User: The target is a DUF1330 domain-containing protein from Pseudomonadota.
Target sequence: MADLPNTNNEEIEKFKIIAQSDNDRPVLMLNLNRYRPEAEYPKGKLYKEYMTVLDQLLSEVGGEIKWRTKVHGTLVGSQNIHEAIGIWYPSHRAFLNLMSAPSSERNMLLRKEAVAHADLHRCEAD
Starting binder, a 91-residue minibinder: SSEELKELLEEFLEKSGIGNEEIIKFADSALSNDEGNYQDFTILLFILEQYFPYGGDDDDDDDDDEDDDELFDIFLEMFRLFKKILEEEEQ

In silico complex, binder last:
């Protein structure tokens, strides 16, 4: 895989191999988000609309938000994050199917308006 | 249609300032539908989408973020075209 900015090629290859295999398995994807002021997180209309469409998108691929929590502050480290979200998918392929799901475009448009920064981590499903 | 996708990717990479030669070669390989595997391009689009919502960061300067909206528009065009290619392959 080509060197793209802010990516880990070794982890991307692992994801692809699992998604293509007969041994694909559930996965939790940890999302660490900072929101744009326009979203007015956590009670703003834009943030809530984004979450509503995200829930719909996830249901279309069999995924679900398992938990989310407000990040009140960082005691050690330099990330400026507002929310941590654990999103469960029944398979790695299900995560890749987000791009082709019916709500994918609407979610993408809302995400551009609402989210200033995100990190994505592949985690153990349980 | 895959040639159109590559042209859009080249435009995206040029405007974003990302080095483009290796990524274009990767895209050529990823878009070969004779090998029947579009997952590499799906991953590429996902990564590009994550990268670009944040081009403006949280400045509030208005001396420039028109280029960031233009980049997102190119990305969105790539995304829509790729979805059409995927739908055709499912038939």
Structures and outcomes alike are computed, so every change in binding here is a prediction and not a measurement. Each variant is built on the working design, the best one so far. What happens with D40E, E49L, Y54I and L76Y together?

Model: The first three positions are on the binder's helix 3, the last on helix 4. D40 forms a salt bridge with the target's K16, and E49 forms one with R111 while touching M108. Y54 hydrogen-bonds to R111 and to the backbone of A118, and lies against A116, H117 and A118. L76 rests on E105. The set is predicted to be neutral, so the working design stays as it is. E40 still meets K16 but without the salt bridge, L49 only grazes M99, and I54 turns to N6. Y76 gains M108 and L109, and this new apolar contact may offset the lost polar ones.

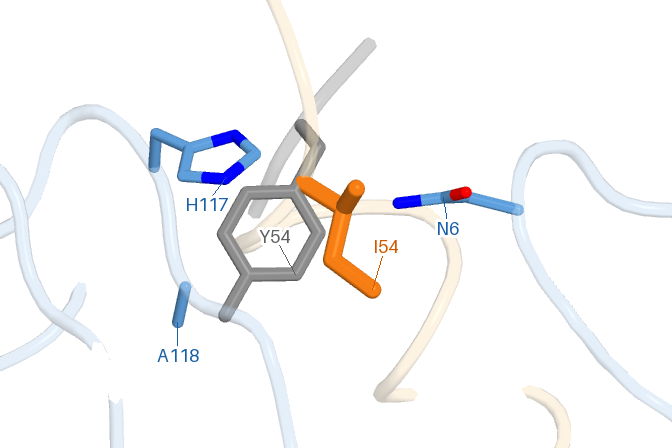
Close-up of Y54I, the old binder laid onto the new pose, with the old side chain in gray, the new one in orange and the target's N6, H117 and A118 in blue. These views use one predicted model apiece and draw its polar contacts as dashes; the description keeps to bonds found in a majority of the models.

User: What does I47M do?

Model: I47 is on helix 3, against the target's L4, T7 and I12. The modelled interaction gets stronger with methionine, and I47M is carried forward. M47 keeps L4 and I12, gives up T7 and reaches M1. A long, flexible, apolar side chain probably suits this largely apolar patch.

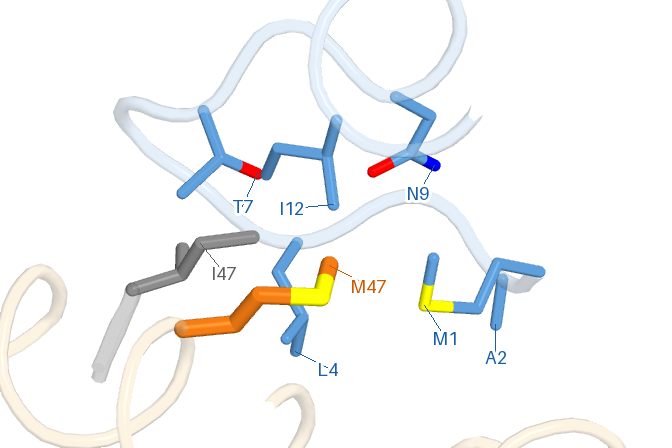
Close-up of I47M beside the target's M1, A2, L4, T7, N9 and I12.

User: And I18W with I23L?

Model: I18 sits in a loop and touches the target's L4; I23, on helix 2, touches A2 and L4. The pair is predicted to be highly damaging, and neither substitution is kept. The model no longer places the binder with confidence, so there are no reliable new contacts to read. Tryptophan's bulk at 18 may be hard to fit, but the variant can't separate it from I23L.

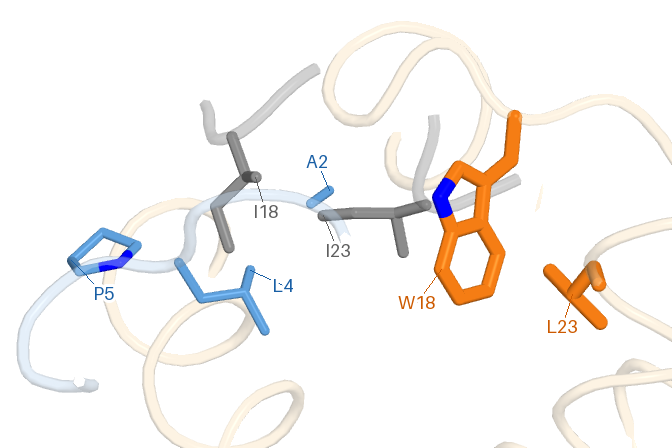
Close-up of I18W and I23L, the variant laid onto the earlier design's pose, near the target's A2, L4 and P5.

User: Moving to helix 4, what about F72H and K83Q?

Model: F72 covers the target's M108, L109 and K112. K83 lies on S100 and hydrogen-bonds to S104 and to the backbone of A101. Predicted binding is weaker with both changes, so the working design keeps F72 and K83. H72 holds on to K112 alone, and Q83 is left with one hydrogen bond, to the backbone of M99. Histidine is smaller and more polar than phenylalanine, which may suit M108 and L109 less well, though K83Q could share the blame.

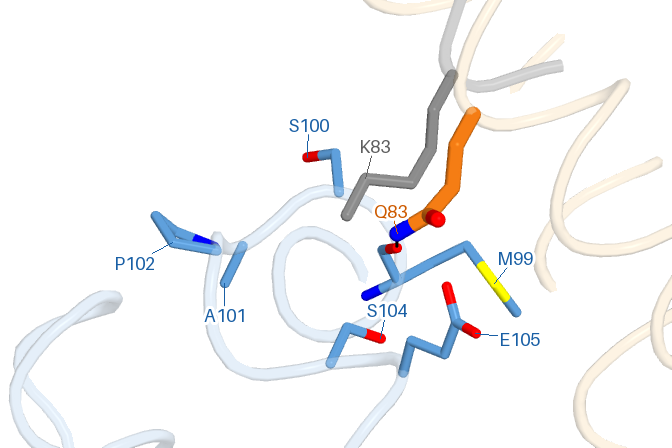
Close-up of K83Q with the target's M99, S100, A101, P102, S104 and E105.

User: Next, F26E, L45Q, F46L and G56W as one variant?

Model: F26, on helix 2, touches the target's M1. On helix 3, L45 just reaches M99, while F46 sits on F95 and L120. G56, in a loop, makes only slight contact with R34 and A116. This variant ranks far worse and is dropped. It does gain contacts: E26 forms a salt bridge with K16, and W56 covers H117. Q45 remains marginal, and L46 keeps F95 but loses L120. Losing the aromatic ring at 46 is a plausible part of the cost, though four changes arrive together.

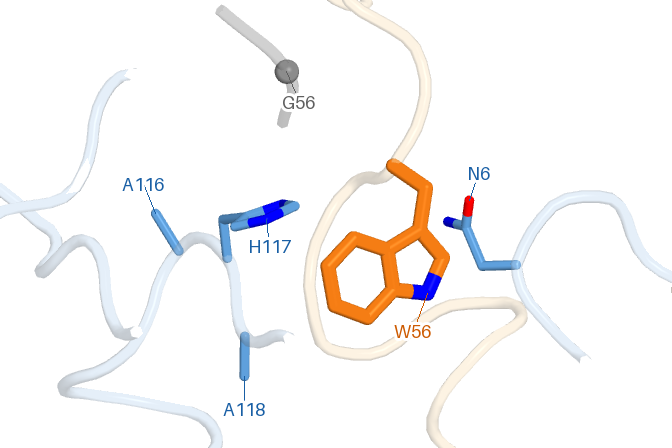
Close-up of G56W, the old binder laid onto the new pose, with the target's N6, A116, H117 and A118.

User: How does E22L with F79R fare?

Model: E22, on helix 2, touches the target's A2. F79, on helix 4, is in contact with M99, S104, E105 and M108. The two together are predicted to be advantageous, and both join the working design. L22 now meets N9, I12 and E13. R79 keeps M99 and M108 and adds a hydrogen bond to S104. The whole pose shifts, and the binder's K25 picks up a salt bridge with E13. An apolar leucine plausibly suits I12 better than a charged glutamate does, but the gain belongs to the pair.

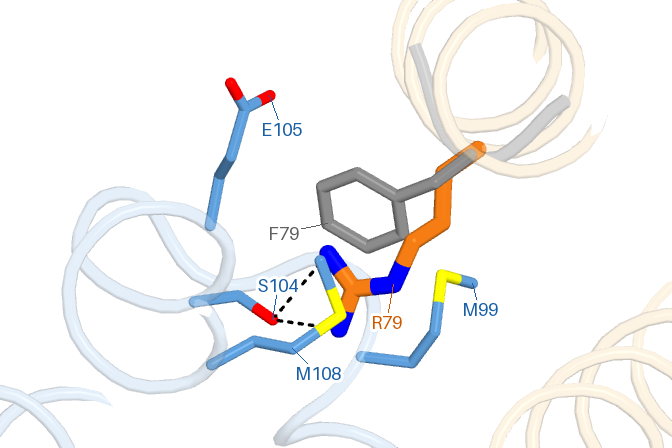
Close-up of F79R with the target's M99, S104, E105 and M108.

User: What about D68F alone?

Model: D68 is on helix 4 and has no lasting contact with the target. The substitution is predicted to be neutral, and the working design keeps D68. F68 finds no lasting contact either, which fits a position that lies off the interface.

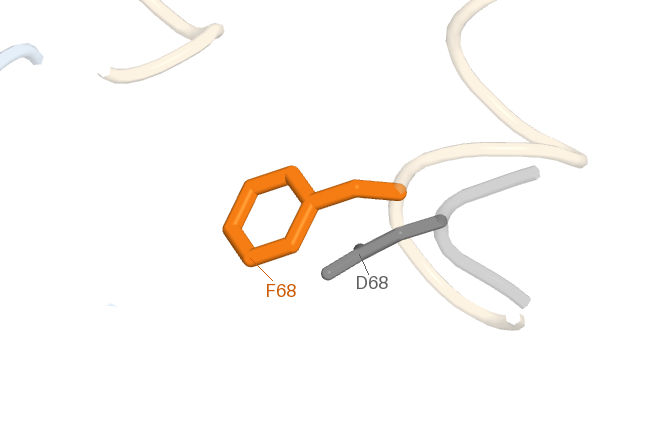
Close-up of D68F, with no target residue near enough to be drawn.

User: And F46H, also alone?

Model: F46 lies against the target's F95 and L120. Histidine here is predicted to be severely deleterious, so F46 stays. On paper H46 touches more: F95, L96, L98 and M99, with a hydrogen bond to the backbone of L96. But the pose shifts, and the binder's L22 loses N9, I12 and E13. A more polar ring probably suits this apolar surface poorly, and the extra contacts do not make up for it.

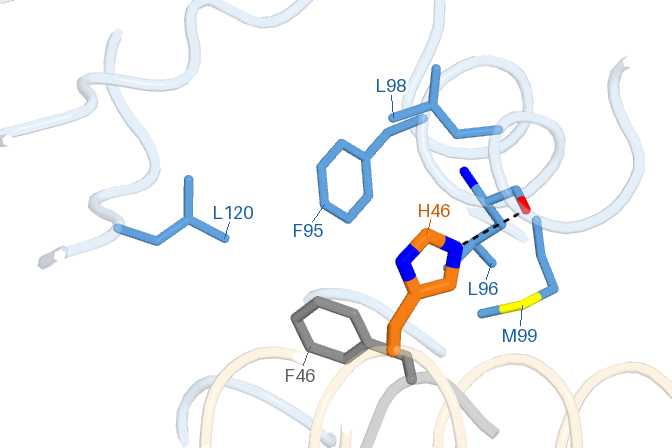
Close-up of F46H with the target's F95, L96, L98, M99 and L120.

User: Does the working design accept L22K and F72Y?

Model: L22 meets the target's N9, I12 and E13 from helix 2, and F72 meets M108, L109 and K112 from helix 4. Predicted binding is much weaker, and both substitutions are left out. The model finds no placement it can trust, so contacts can't explain the drop. Putting a charge where leucine faced I12 is one possible cause, but F72Y came with it.

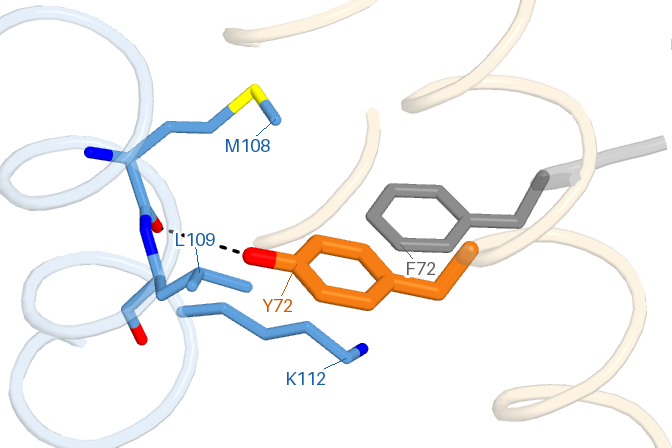
Close-up of F72Y with the target's M108, L109 and K112.

User: What if the changes are milder: G19A, L22I, I43M and F75I?

Model: G19, in a loop, lightly touches the target's A2 and D3. L22 meets N9, I12 and E13; I43, on helix 3, meets K16 and L96; F75, on helix 4, meets M108. Mild as they look, the four together rank far worse, and the working design is unchanged. A19 reaches M1, I22 and I75 keep their old partners, and M43 trades K16 for I12. Elsewhere, M47 loses L4 and E49 loses its salt bridge with R111. These shifts don't clearly account for so large a drop.

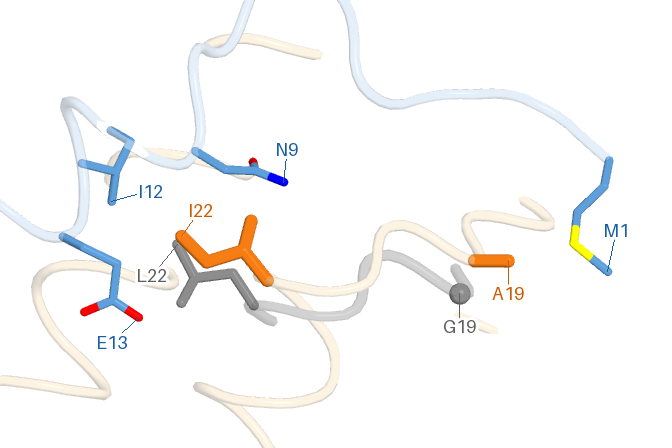
Close-up of L22I and G19A with the target's M1, N9, I12 and E13.

User: Then Q39V, T42S, P53I and L86F?

Model: The first three are on helix 3. Q39 hydrogen-bonds to the target's Q20 and also touches L96, T42 lies on L96 and M99, and P53 brushes K112. L86, on helix 4, brushes S100. As a set they are predicted to be beneficial, and all four are carried forward. V39 keeps only Q20, S42 keeps both partners, and F86 has no lasting contact. I53 now covers R111 and K112, and its backbone hydrogen-bonds to R36. Nearby, the binder's Y38 gains R93 and a hydrogen bond to N97. Isoleucine's larger apolar surface at 53 may help, but no single change can take the credit.

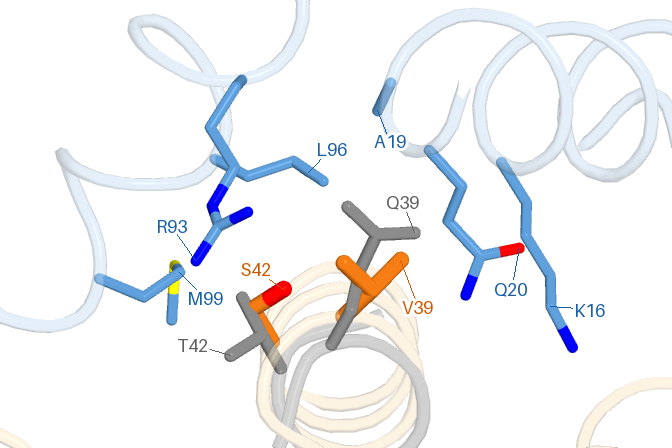
Close-up of Q39V and T42S with the target's K16, A19, Q20, R93, L96 and M99.

User: How about I43Q with M47W?

Model: I43 touches the target's K16 and L96, and M47 now has only light contact with L4 and I12. The pair is predicted to be strongly damaging and goes no further. Q43 touches the same two residues as before, and W47 rests on I12. The salt bridge between the binder's E49 and R111 disappears, as does L76's contact with E105. Glutamine's polarity may suit L96 less, and tryptophan's bulk may also count; the variant doesn't tell them apart.

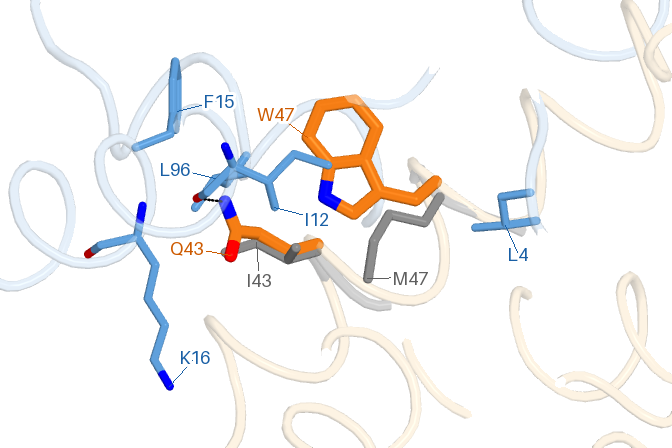
Close-up of I43Q and M47W with the target's L4, I12, F15, K16 and L96.

User: And N20S, Y38H, E49F and I53V?

Model: N20, in a loop, hydrogen-bonds to the target's D3. Y38 touches R93 and N97 and hydrogen-bonds to N97 and S100. E49 has M108 and its salt bridge with R111, while I53 has R111, K112 and the backbone bond to R36. The modelled interaction gets weaker, so all four original residues stay. S20 touches D3 without the hydrogen bond, and H38 has no lasting contact. F49 still covers M108 and R111 but carries no charge. V53 makes only light contacts, from R111 to A118. The lost polar bonds are a likely cause, in proportions the variant can't show.

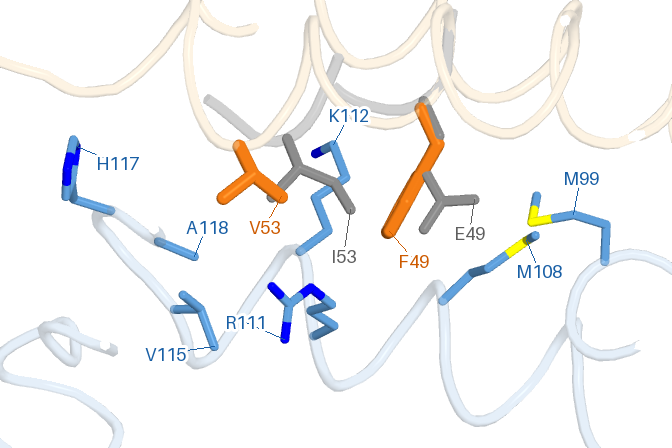
Close-up of I53V and E49F with the target's M99, M108, R111, K112, V115, H117 and A118.

User: What do N37D and K83R do together?

Model: N37 sits in a loop without lasting contact. K83 lies on the target's S100, and its side chain hydrogen-bonds to the backbone of P102. The pair is predicted to be tolerated, with no real change in rank, and the working design stays as it was. D37 still touches nothing, while R83 keeps S100 and loses the bond to P102. Arginine preserves the positive charge, which may be why little changes.

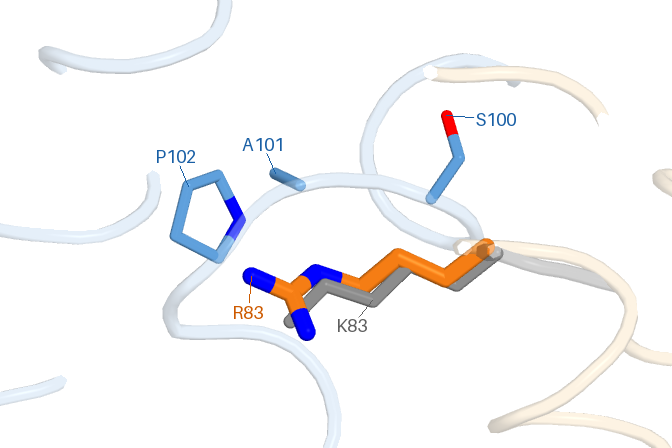
Close-up of K83R, made alongside N37D, with the target's S100, A101 and P102.

User: And K83R without N37D?

Model: The starting contacts are the same: S100, and a hydrogen bond to the backbone of P102. On its own, K83R is again predicted to be neutral, and K83 is retained. R83 touches S100 and lacks the P102 bond, so that bond seems to matter little in the model.

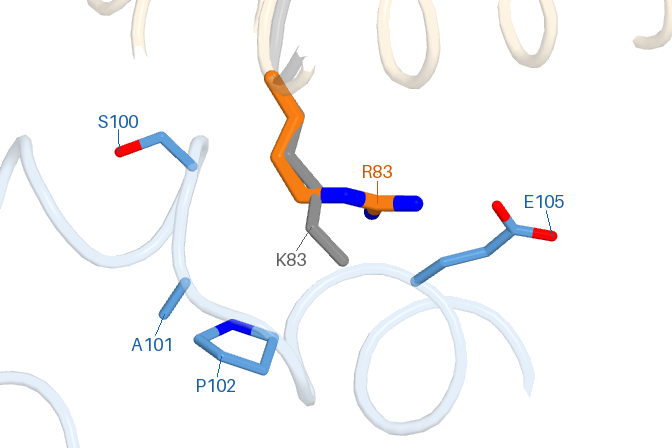
Close-up of K83R on its own, with the target's S100, A101, P102 and E105.

User: Can Y38F, F46W, R79K and K83A go in together?

Model: Y38 has R93, N97 and its hydrogen bonds to N97 and S100. F46 covers the target's I12, F95 and L120. R79 touches M108 and hydrogen-bonds to S104, and K83 is as before. Predicted binding is about level, so none of the four is adopted. F38 gives up the hydrogen bonds but touches R93, L96 and N97. W46 keeps all its partners and adds M99. K79 keeps the S104 bond and adds one to the backbone of M99, and A83 still meets S100. The aromatic rings at 38 and 46 and the positive charge at 79 are all preserved, which may explain the tolerance.

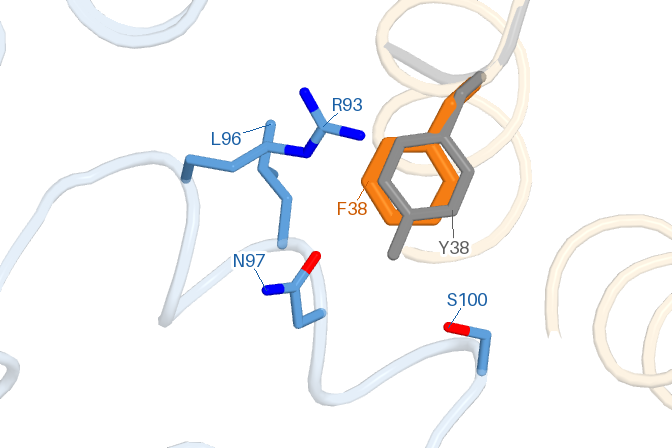
Close-up of Y38F with the target's R93, L96, N97 and S100.

User: What about F41M and I43L?

Model: Both are on helix 3. F41 has no lasting contact with the target, and I43 touches K16 and L96. The outcome is predicted to be neutral, and the working design keeps F41 and I43. M41 remains without a partner, while L43 keeps both of its own and adds I12. Swapping one apolar side chain for another of similar size probably changes little here.

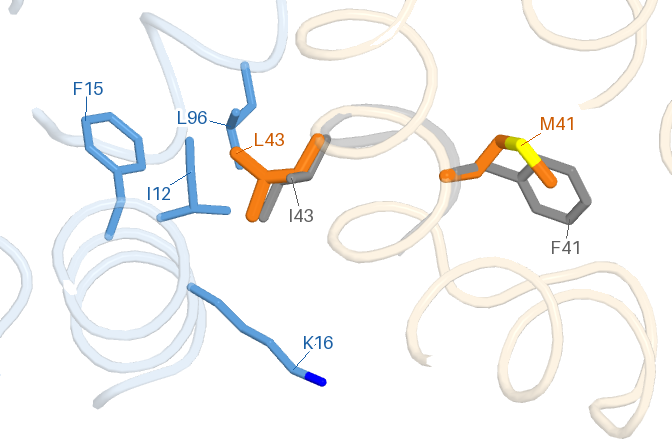
Close-up of I43L and F41M with the target's I12, F15, K16 and L96.

User: And L45T, E49D, I53V and R79Q?

Model: L45 grazes the target's M99. E49 has M108 and the R111 salt bridge, I53 has R111, K112 and the backbone bond to R36, and R79 has M108 and S104. This variant ranks worse and is not adopted. T45 touches M99 more firmly. D49 keeps the salt bridge but, with its shorter side chain, loses M108. V53 keeps the R36 bond and R111, and swaps K112 for V115 and A116. Q79 keeps its partners and adds a hydrogen bond to the backbone of M99, but lacks arginine's charge. Any of these losses could contribute.

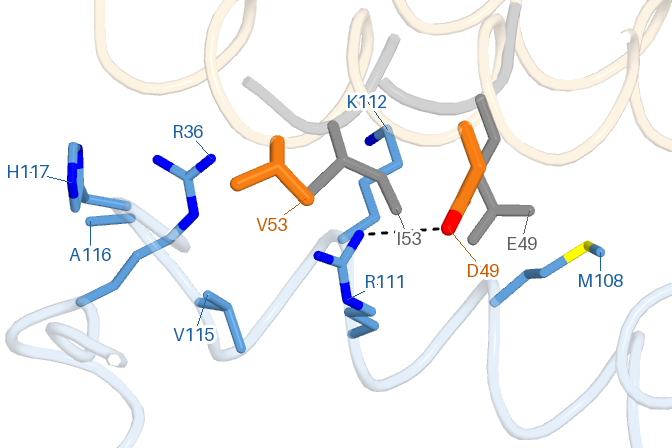
Close-up of I53V and E49D with the target's R36, M108, R111, K112, V115, A116 and H117.

User: Which design is best overall, and what does it carry?

Model: It is the working design formed when Q39V, T42S, P53I and L86F joined I47M, E22L and F79R. It ranks far better than the starting design, and the model is confident of its interface.
Best design: SSEELKELLEEFLEKSGIGNELIIKFADSALSNDEGNYVDFSILLFMLEQYFIYGGDDDDDDDDDEDDDELFDIFLEMRRLFKKIFEEEEQ

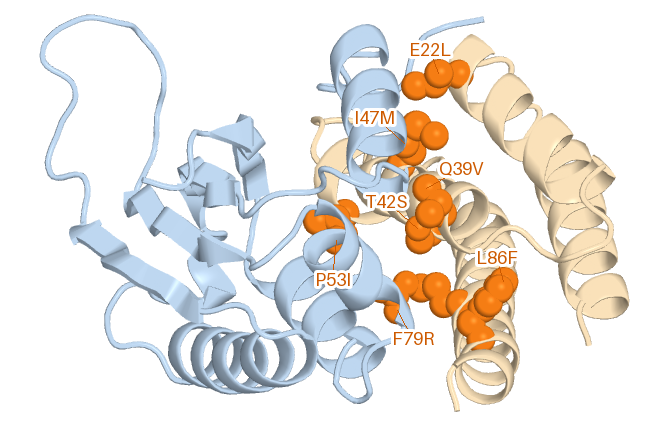
The whole final complex, target in pale blue and binder in pale orange, with the side chains that differ from the start shown as orange spheres.

User: So what does this target want from a binder?

Model: The predictions favor an apolar core with charged and polar contacts around it. The clearest position is 46, which wants a large aromatic side chain against F95 and L120: histidine alone is strongly damaging, while tryptophan passes within a tolerated set. At 47, methionine beats isoleucine near L4 and I12.

Other lessons rest on grouped changes, so they are weaker. Leucine at 22 is favored beside I12, since lysine and isoleucine both appear in heavily losing sets. Isoleucine or leucine suits 43, phenylalanine suits 72 over M108 and L109, and isoleucine suits 53. An aromatic residue is favored at 38, and a positive charge at 79 near S104 and E105. The isoleucines at 18 and 23, near L4, are best left alone.

Position 83 is more permissive: arginine is neutral there by itself. The salt bridge from E49 to R111 is an uncertain guide, because it vanishes in some tolerated variants as well as in losing ones. Positions without target contact, such as 68, offer little to gain.

What to avoid is polarity or awkward bulk in the apolar core, and choosing a substitution just because it adds contacts. F46H adds several and is still predicted to bind far more weakly.